# Side-chain substitutions in a minibinder against a YwqK family antitoxin

The target is a toxin-antitoxin system YwqK family antitoxin from Flavobacteriaceae.

Target sequence: MKEVYIENNLVYKNATDEPFTGITQSKRKNGHLVYEEEYKNGVILSSNLYYNGKEIRVSNKTIYNPNKPLVLSKEIKYQLDGEIFETTTYNDDGIKILIEQFKNRKLTYSCQYLGKKKHGLQLGYGENGEKMTYRCEFINGKKNGTEYCLNDDGTETKKEYRNGKKIK

Starting binder sequence: MKQYPTALFELQLARIAEEDYPEFIRFFRDFLDEFSDRFSIEDLNSPEGVAAFVRAVADSLEVTAIES

The predicted pose of the binder on its target:
């Protein structure tokens, strides 16, 4: 039996047709949790996708814009041990603007976006997050400016781009 | 129009499949094994196949609501 329904991007209680506040859970027949959603006054606030298995371990958490139903605000990806390894940030209209990646709780990668296209800085750091090892600028999905790379042997490589084409 | 509560789950999975296909396959490997009589990995090479698979996953799950 369906306890809730969705209409016009809002979630309602079937019994009363009033906006739902609470949690929905989706489980395998064996009881393993696969997916969970949190609602307030019919508005989805967040959802969790879980790793397979009997232990409850979040794999992906999605956070929604509380003022614009179903518009994404942030996505968080977790390792099996519960440490965050990637986040995606969206602007108020749900357009992707940033991806960040982490290892051992240190920032190792970031890239700015405008929707599906890279736009702004792409930065990389060493395994411990202490030193910038890569920097490249993008405009509308194409490399533009200096691509900087710090190689493993300590030497630096620089390439120049204009409108996605290598010019030096 | 009233829709079943799994519509958001299906949208999320379709998004992951489009944006990070290896991640999608990693999460749903066990479901692929469970549904091997209906789906193959090759069915997931198209948006239509992904949508059909995601619907099958959603249909196999028991949904409960916990009001607060």
């Amino acid at each position: 039996m369906k306890e809730v329904y969705i209409e016009n991007n809002l979630v309602y209680k079937n019994a009363t047709d009033e906006p739902f506040t609470g949690i929905t859970q989706s489980k395998r027949k064996n009881g393993h949790l696969v997916y969970e959603e949190e609602y307030k006054n019919g508005v989805i606030l967040s959802s969790n996708l879980y790793y397979n298995g009997k232990e409850i371990r979040v794999s992906n958490k999605t956070i929604y814009n509380p003022n614009k139903p179903l518009v994404l605000s942030k996505e968080i990806k977790y390792q099996l041990d519960g440490e965050i390894f990637e986040t995606t940030t969206y602007n108020d209209d749900g357009i992707k603007i940033l991806i960040e990646q982490f290892k051992n709780r240190k920032l190792t990668y970031s890239c700015q976006y405008l929707g599906k296209k890279k736009h702004g800085l792409q930065l990389g750091y060493g395994e411990n997050g202490e030193k910038m090892t890569y920097r490249c600028e993008f405009i509308n999905g194409k490399k533009n400016g200096t691509e900087y790379c710090l190689n493993d042997d300590g030497t630096e490589t620089k390439k120049e781009y204009r409108n996605g084409k290598k010019i030096k | 129009m009233k829709q079943y509560p799994t519509a958001l789950f299906e949208l999320q999975l379709a998004r992951i499949a489009e944006e990070d296909y290896p991640e999608f396959i990693r999460f749903f490997r066990d479901f692929l094994d469970e549904f091997s009589d209906r789906f193959s990995i090759e069915d997931l090479n198209s948006p239509e196949g992904v949508a059909a698979f995601v619907r099958a996953v959603a249909d196999s799950l028991e949904v409960t609501a916990i009001e607060s």

Every structure and outcome described here comes from computation rather than measurement.

## The binder's strand and the opposite end of the chain

With E67Q, the complex is predicted to stay about as stable as before. Glu67, in the binder's C-terminal strand, lies against target Lys13 and Phe20 and forms a salt bridge with the lysine. Neutral glutamine only grazes this patch, which suggests that the charge pair contributes little. The starting design remains the template, the best design so far, on which the next variant is built.

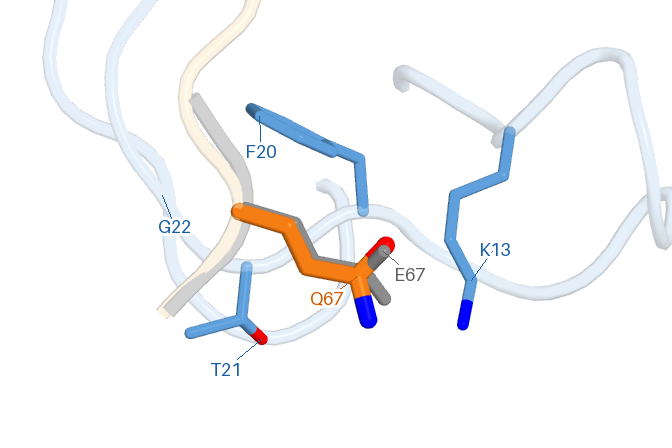
E67Q beside target Lys13, Phe20, Thr21 and Gly22, with the old side chain in gray, the new one in orange and target residues in blue. Here and below, any dashes link polar atoms that lie close in one sampled model; the text counts only contacts that most of the models share.

When L61E/V63Y is modeled, the complex is destabilized. Binder Leu61, in the loop before the strand, nestles among target Ser26, Lys27, Arg28 and Val34, whereas glutamate keeps only Lys27 and Val34. On the binder's strand, Tyr63 reaches farther than valine and hydrogen-bonds to target Thr24 and Glu37. Placing a charge where leucine was packed may cost more than these bonds repay, but the effects cannot be separated. Neither substitution is kept.

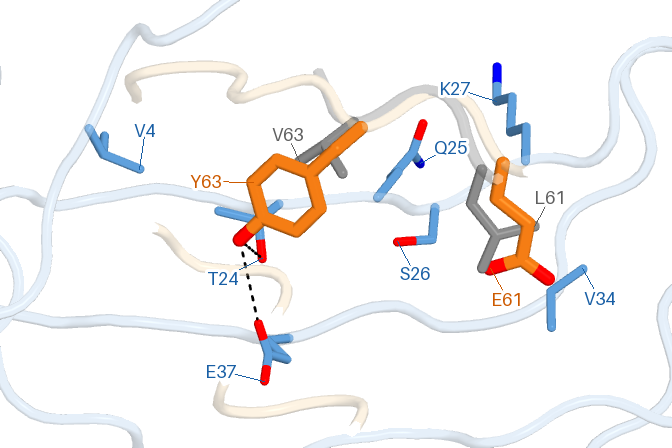
L61E/V63Y with target Thr24, Ser26, Lys27, Val34 and Glu37.

Through K2M/F27N the binder is modified, and its predicted affinity holds steady. In the binder's N-terminal loop, Lys2 rests on target Tyr5 and pairs with Asp17; methionine moves to target Ile6, and the loop loses its backbone hydrogen bonds to target Ile6 and Glu7. In helix 2, binder Phe27 covers target Leu49, Ser59 and Asn60, while asparagine keeps Leu49 and hydrogen-bonds to Ser59. New contacts, including binder Phe28 against target Leu49, may compensate for the losses. The template is unchanged.

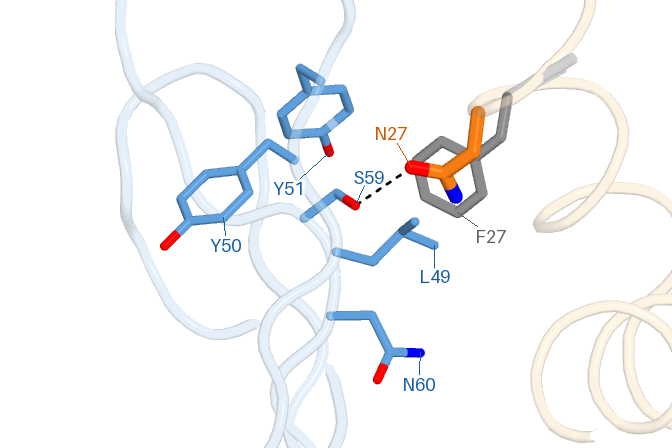
F27N with target Leu49, Tyr51, Ser59 and Asn60.

Taken alone, the V63L variant is expected to bind about as tightly as the template. Binder Val63 only brushes target Gln25 and Ser26, and the longer leucine settles against target Thr24. This modest packing appears to add little, and valine stays.

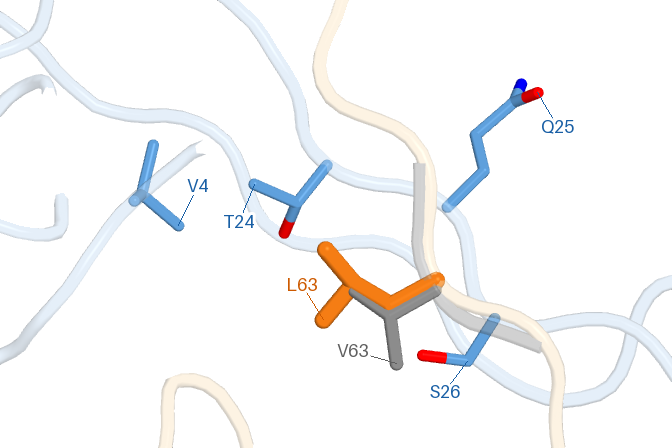
V63L with target Val4, Thr24, Gln25 and Ser26.

## Around the target's N-terminal strand

Owing to Y4P, the modeled complex strengthens. Both tyrosine and proline at this position in the binder's N-terminal loop merely skim target Lys2 and Ile6, so direct contacts do not explain the gain. Proline restricts the backbone and may hold the loop in a useful shape. Contacts also shift in helix 2, where binder Arg26 meets target Tyr51, binder Asp30 gains a backbone hydrogen bond to target Arg28, and binder Phe27 leaves target Leu49 and Ser59. This variant becomes the template.

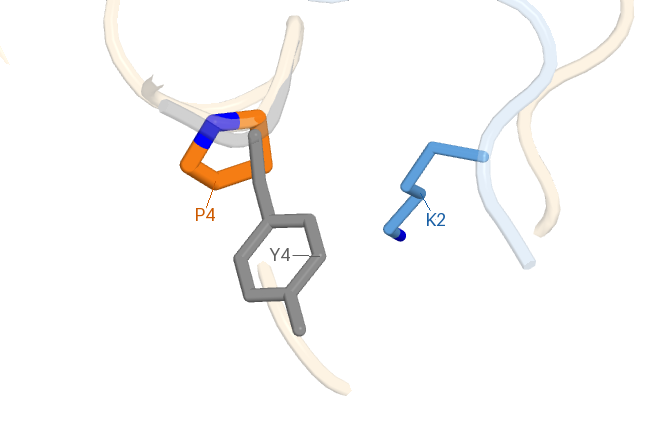
Y4P beside target Lys2.

When A65F is modeled, the complex is destabilized. Ala65, in the binder's strand, fits against target Glu3 and Phe20 and makes a backbone hydrogen bond to Glu3. Phenylalanine lies against target Glu3, Val4 and Thr24, giving up Phe20 and the hydrogen bond. The ring is probably too large to sit where the methyl group does, and alanine is retained.

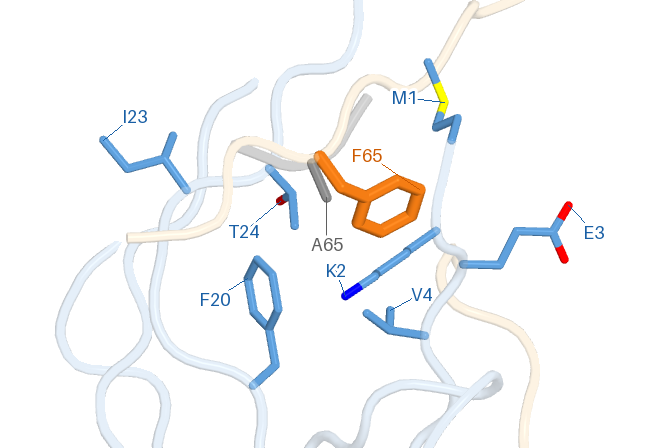
A65F with target Glu3, Val4, Phe20 and Thr24.

The binder is next modified through Q3V, and its computed affinity holds steady. Binder Gln3 makes a main-chain hydrogen bond with target Ile6. Valine preserves it and adds nonpolar contact with the same residue, without evident benefit, so the backbone may be what counts most here. The template keeps glutamine.

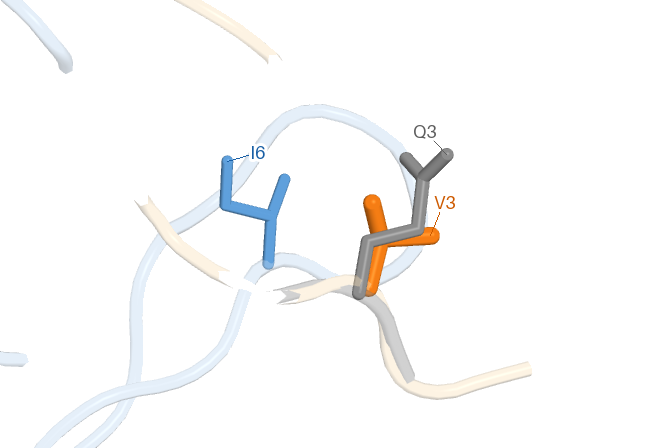
Q3V beside target Ile6.

Taken as a whole, the K2L/V63S variant is predicted to bind far less tightly than the template. Leucine at binder position 2 loses both the packing against target Tyr5 and the salt bridge to Asp17. In the strand, binder Ser63 replaces valine's glancing contacts with a hydrogen bond to target Ser26. A loosened loop and serine's weaker preference for strands could both contribute, although neither is isolated. Both substitutions are discarded.

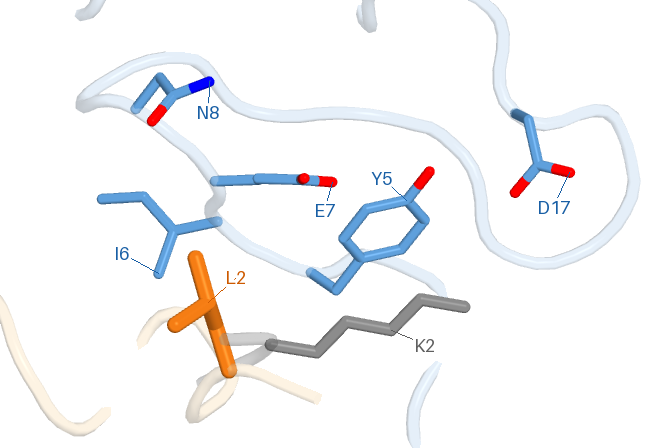
K2L with target Tyr5, Ile6, Glu7 and Asp17.

## The helices and the flanking segments

Owing to Q12N, the predicted complex weakens. In the current template, Gln12 of binder helix 1 hydrogen-bonds to target Ser47. Asparagine keeps that partner and adds target Tyr35 and Tyr64, so the local bonds do not explain the decline. The shorter side chain may require the helix to shift, consistent with binder Glu19 coming close to the like-charged target Glu75. Glutamine stays.

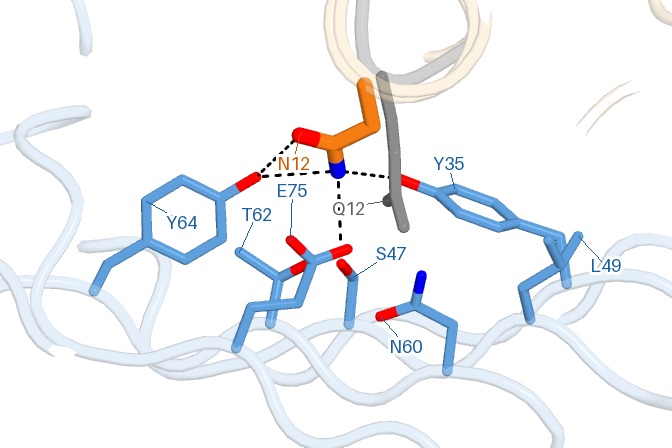
Q12N with target Tyr35, Ser47, Thr62, Tyr64 and Glu75.

When Q3Y/R26Y is modeled, the complex is destabilized. Binder Tyr3 preserves the main-chain bond with target Ile6, and binder Tyr26 lies against target Tyr51 as arginine did. The differences arise elsewhere: binder Lys2 loses its salt bridge to target Asp17, and binder Glu19 approaches target Glu75. Either aromatic ring might disturb the fit indirectly, and neither is carried forward.

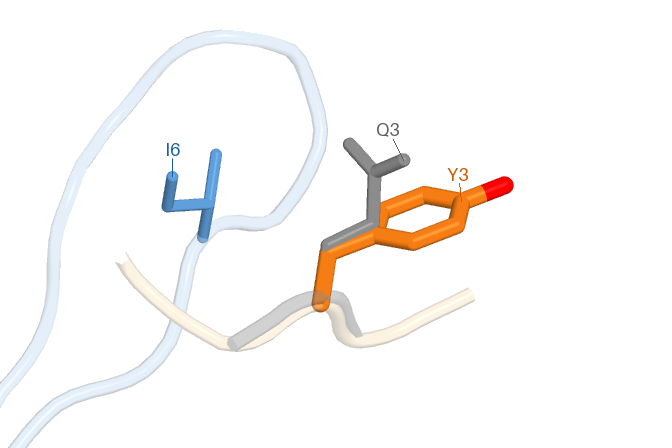
Q3Y beside target Ile6.

Through E34W the binder is modified in helix 2, and its predicted affinity falls. Binder Glu34 is only in light contact with target Arg28 in this template, although they form a salt bridge in the starting design. Tryptophan packs against the arginine but removes the complementary charge, and binder Asp20 now sits near the like-charged target Glu86. The added packing seems not to offset the poorer electrostatics, and glutamate is retained.

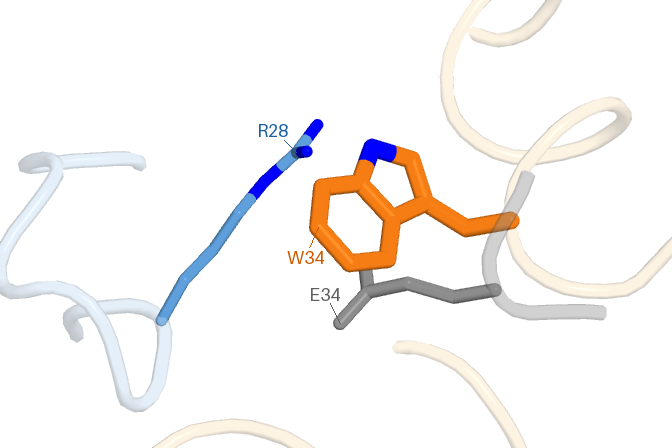
E34W beside target Arg28.

Taken alone on the Pro4 background, E67Q is expected to leave binding about as tight as in the template. The binder's strand again loses its salt bridge to target Lys13 and its close contact with target Phe20. Exposed charge pairs often yield little because water solvates the separated partners well, which may be the case here. The substitution is not kept.

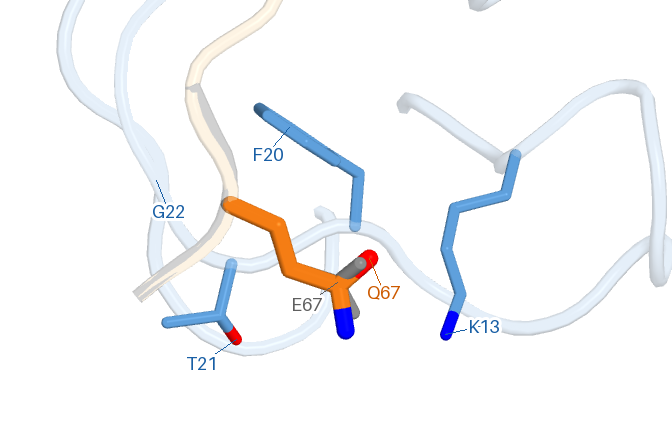
E67Q with target Lys13, Phe20, Thr21 and Gly22.

Owing to K2Y, the computed complex weakens. Tyrosine in the binder's N-terminal loop still rests on target Tyr5 but cannot form lysine's salt bridge with target Asp17. Binder Leu13 also parts from target Leu49. The lost charge is a plausible cause, although K2M/F27N shows that it can be tolerated in another setting. Lysine stays.

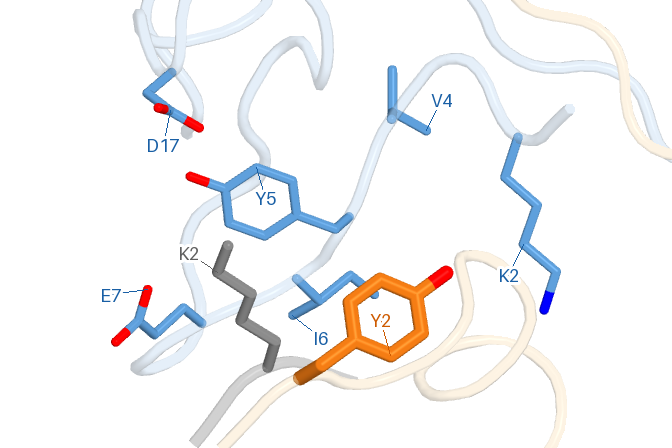
K2Y with target Tyr5, Ile6, Glu7 and Asp17.

When L8H/F28A is modeled, the complex is stabilized. Leu8, in binder helix 1, touches target Ile6, Glu37 and Leu70. Histidine fits among target Ile6, Tyr39, Ile44 and Leu70 and hydrogen-bonds to Tyr39, its ring offering both a flat packing surface and polar nitrogens. Binder position 28, in helix 2, has no persistent target contact as either phenylalanine or alanine.

Histidine is the more visible explanation, but the smaller Ala28 could let the helices settle differently, so the credit belongs to the pair. Indeed, binder Glu23 gains a salt bridge to target Lys77, and binder Phe27 returns to target Leu49. Both substitutions join Y4P in the template.

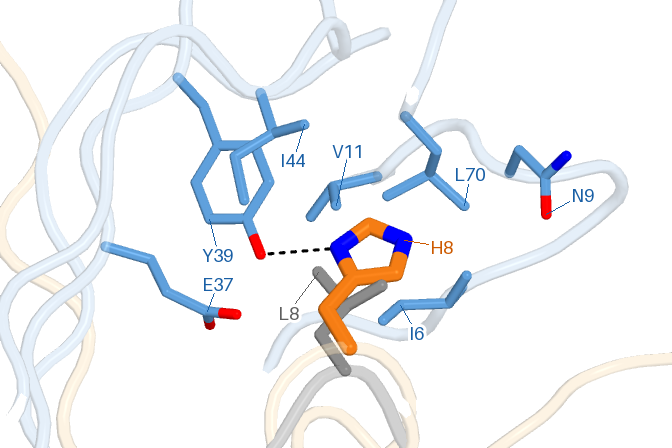
L8H with target Ile6, Glu37, Tyr39, Ile44 and Leu70.

## The backbone-paired edges

The binder's strand is modified through T64E, and predicted affinity holds steady. Threonine and glutamate make the same main-chain hydrogen bond with target Gln25, an interaction that needs no particular side chain. Elsewhere, binder Phe31 gains contact with target Val34, while binder Glu23 loses its salt bridge to target Lys77. The template keeps threonine.

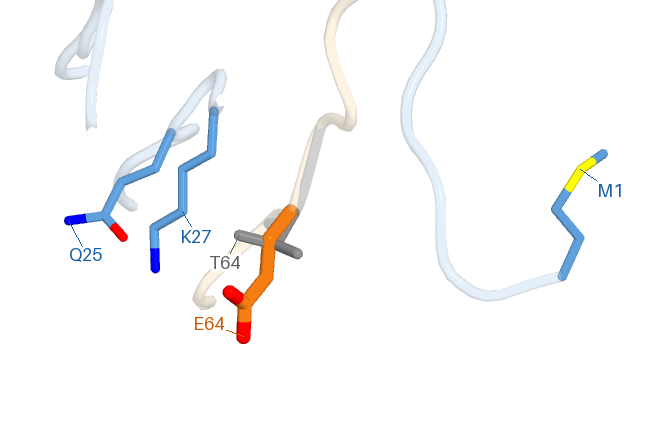
T64E with target Met1, Gln25 and Lys27.

Taken alone, the K2R variant may well bind as tightly as the template, according to the prediction. Arginine at binder position 2 reproduces lysine's packing against target Tyr5 and its salt bridge to Asp17. Either long, positively charged side chain appears to serve, and lysine remains.

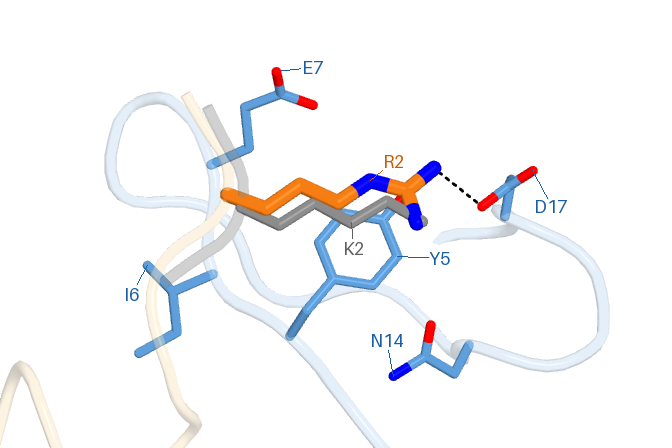
K2R with target Tyr5, Asn14 and Asp17.

With Q3M, the modeled complex stays about as stable as before. In this template binder Gln3 already lies against target Ile6 as well as bonding to its backbone, and methionine does both too. As with valine, a more hydrophobic side chain seems to offer no advantage, and the template is unchanged.

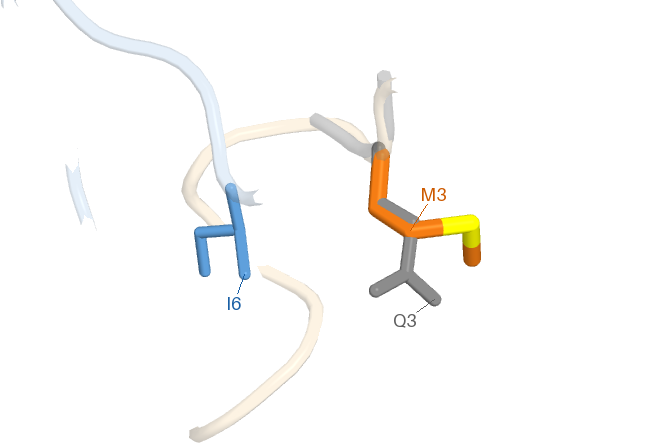
Q3M beside target Ile6.

## Helix contacts with charged target residues

When R15N/F31D is modeled, the complex is greatly destabilized. Arg15, in binder helix 1, lies along target Leu72 and pairs with Glu75, whereas the short, neutral asparagine makes no lasting target contact. In helix 2, binder Phe31 rests against target Arg28. Aspartate forms a salt bridge with that arginine, but binder Glu34 loses its own, so aromatic packing is sacrificed for what may be only an exchange of acidic partners. Either substitution could account for much of the loss, and neither is kept.

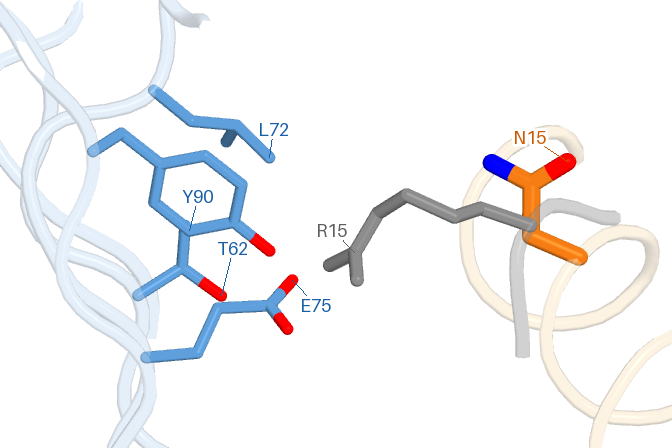
R15N with target Thr62, Leu72, Glu75 and Tyr90.

## The whole interface

The best design in the series carries Y4P/L8H/F28A. It is predicted to bind far better than the starting design, and its interface is modeled with confidence.

Final binder sequence: MKQPPTAHFELQLARIAEEDYPEFIRFARDFLDEFSDRFSIEDLNSPEGVAAFVRAVADSLEVTAIES

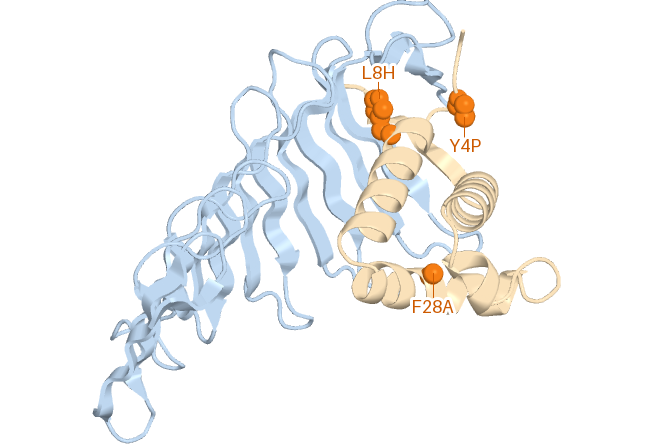
The final complex, with the target in pale blue, the binder in pale orange and the side chains changed by Y4P/L8H/F28A as orange spheres.

The predictions favor a binder that grips the target's backbone with both ends of its chain and lays its helices across the target's strands. Binder Gln3 pairs with target Ile6, while binder Glu62, Thr64, Ile66 and Ser68 pair with target Lys27, Gln25, Ile23 and Thr21. These edges allow some freedom, accepting valine or methionine at binder position 3, leucine at 63, glutamate at 64 and glutamine at 67. The favored choices nearby are a long, positive side chain at binder position 2, proline at 4 and a small residue at 65. Binder Leu61 is also worth preserving, though it was changed only in a pair.

On the helices, the predictions favor binder His8 against target Tyr39, together with Ala28, and glutamine over asparagine at binder position 12. They also favor keeping binder Arg15 opposite target Glu75, and binder Phe31 and Glu34 around target Arg28. Binder Phe9 and Phe27 supply nonpolar contact around target Val34, Tyr35 and Leu49, although their individual contributions are untested.

The single substitutions predicted to be worth avoiding are tyrosine at binder position 2, asparagine at 12, tryptophan at 34 and phenylalanine at 65. Among the pairs, L61E/V63Y and Q3Y/R26Y are disfavored, and K2L/V63S and R15N/F31D strongly so. Several of these variants create a hydrogen bond or salt bridge and still lose predicted affinity, so each new contact must be weighed against the packing and charge pairing it displaces.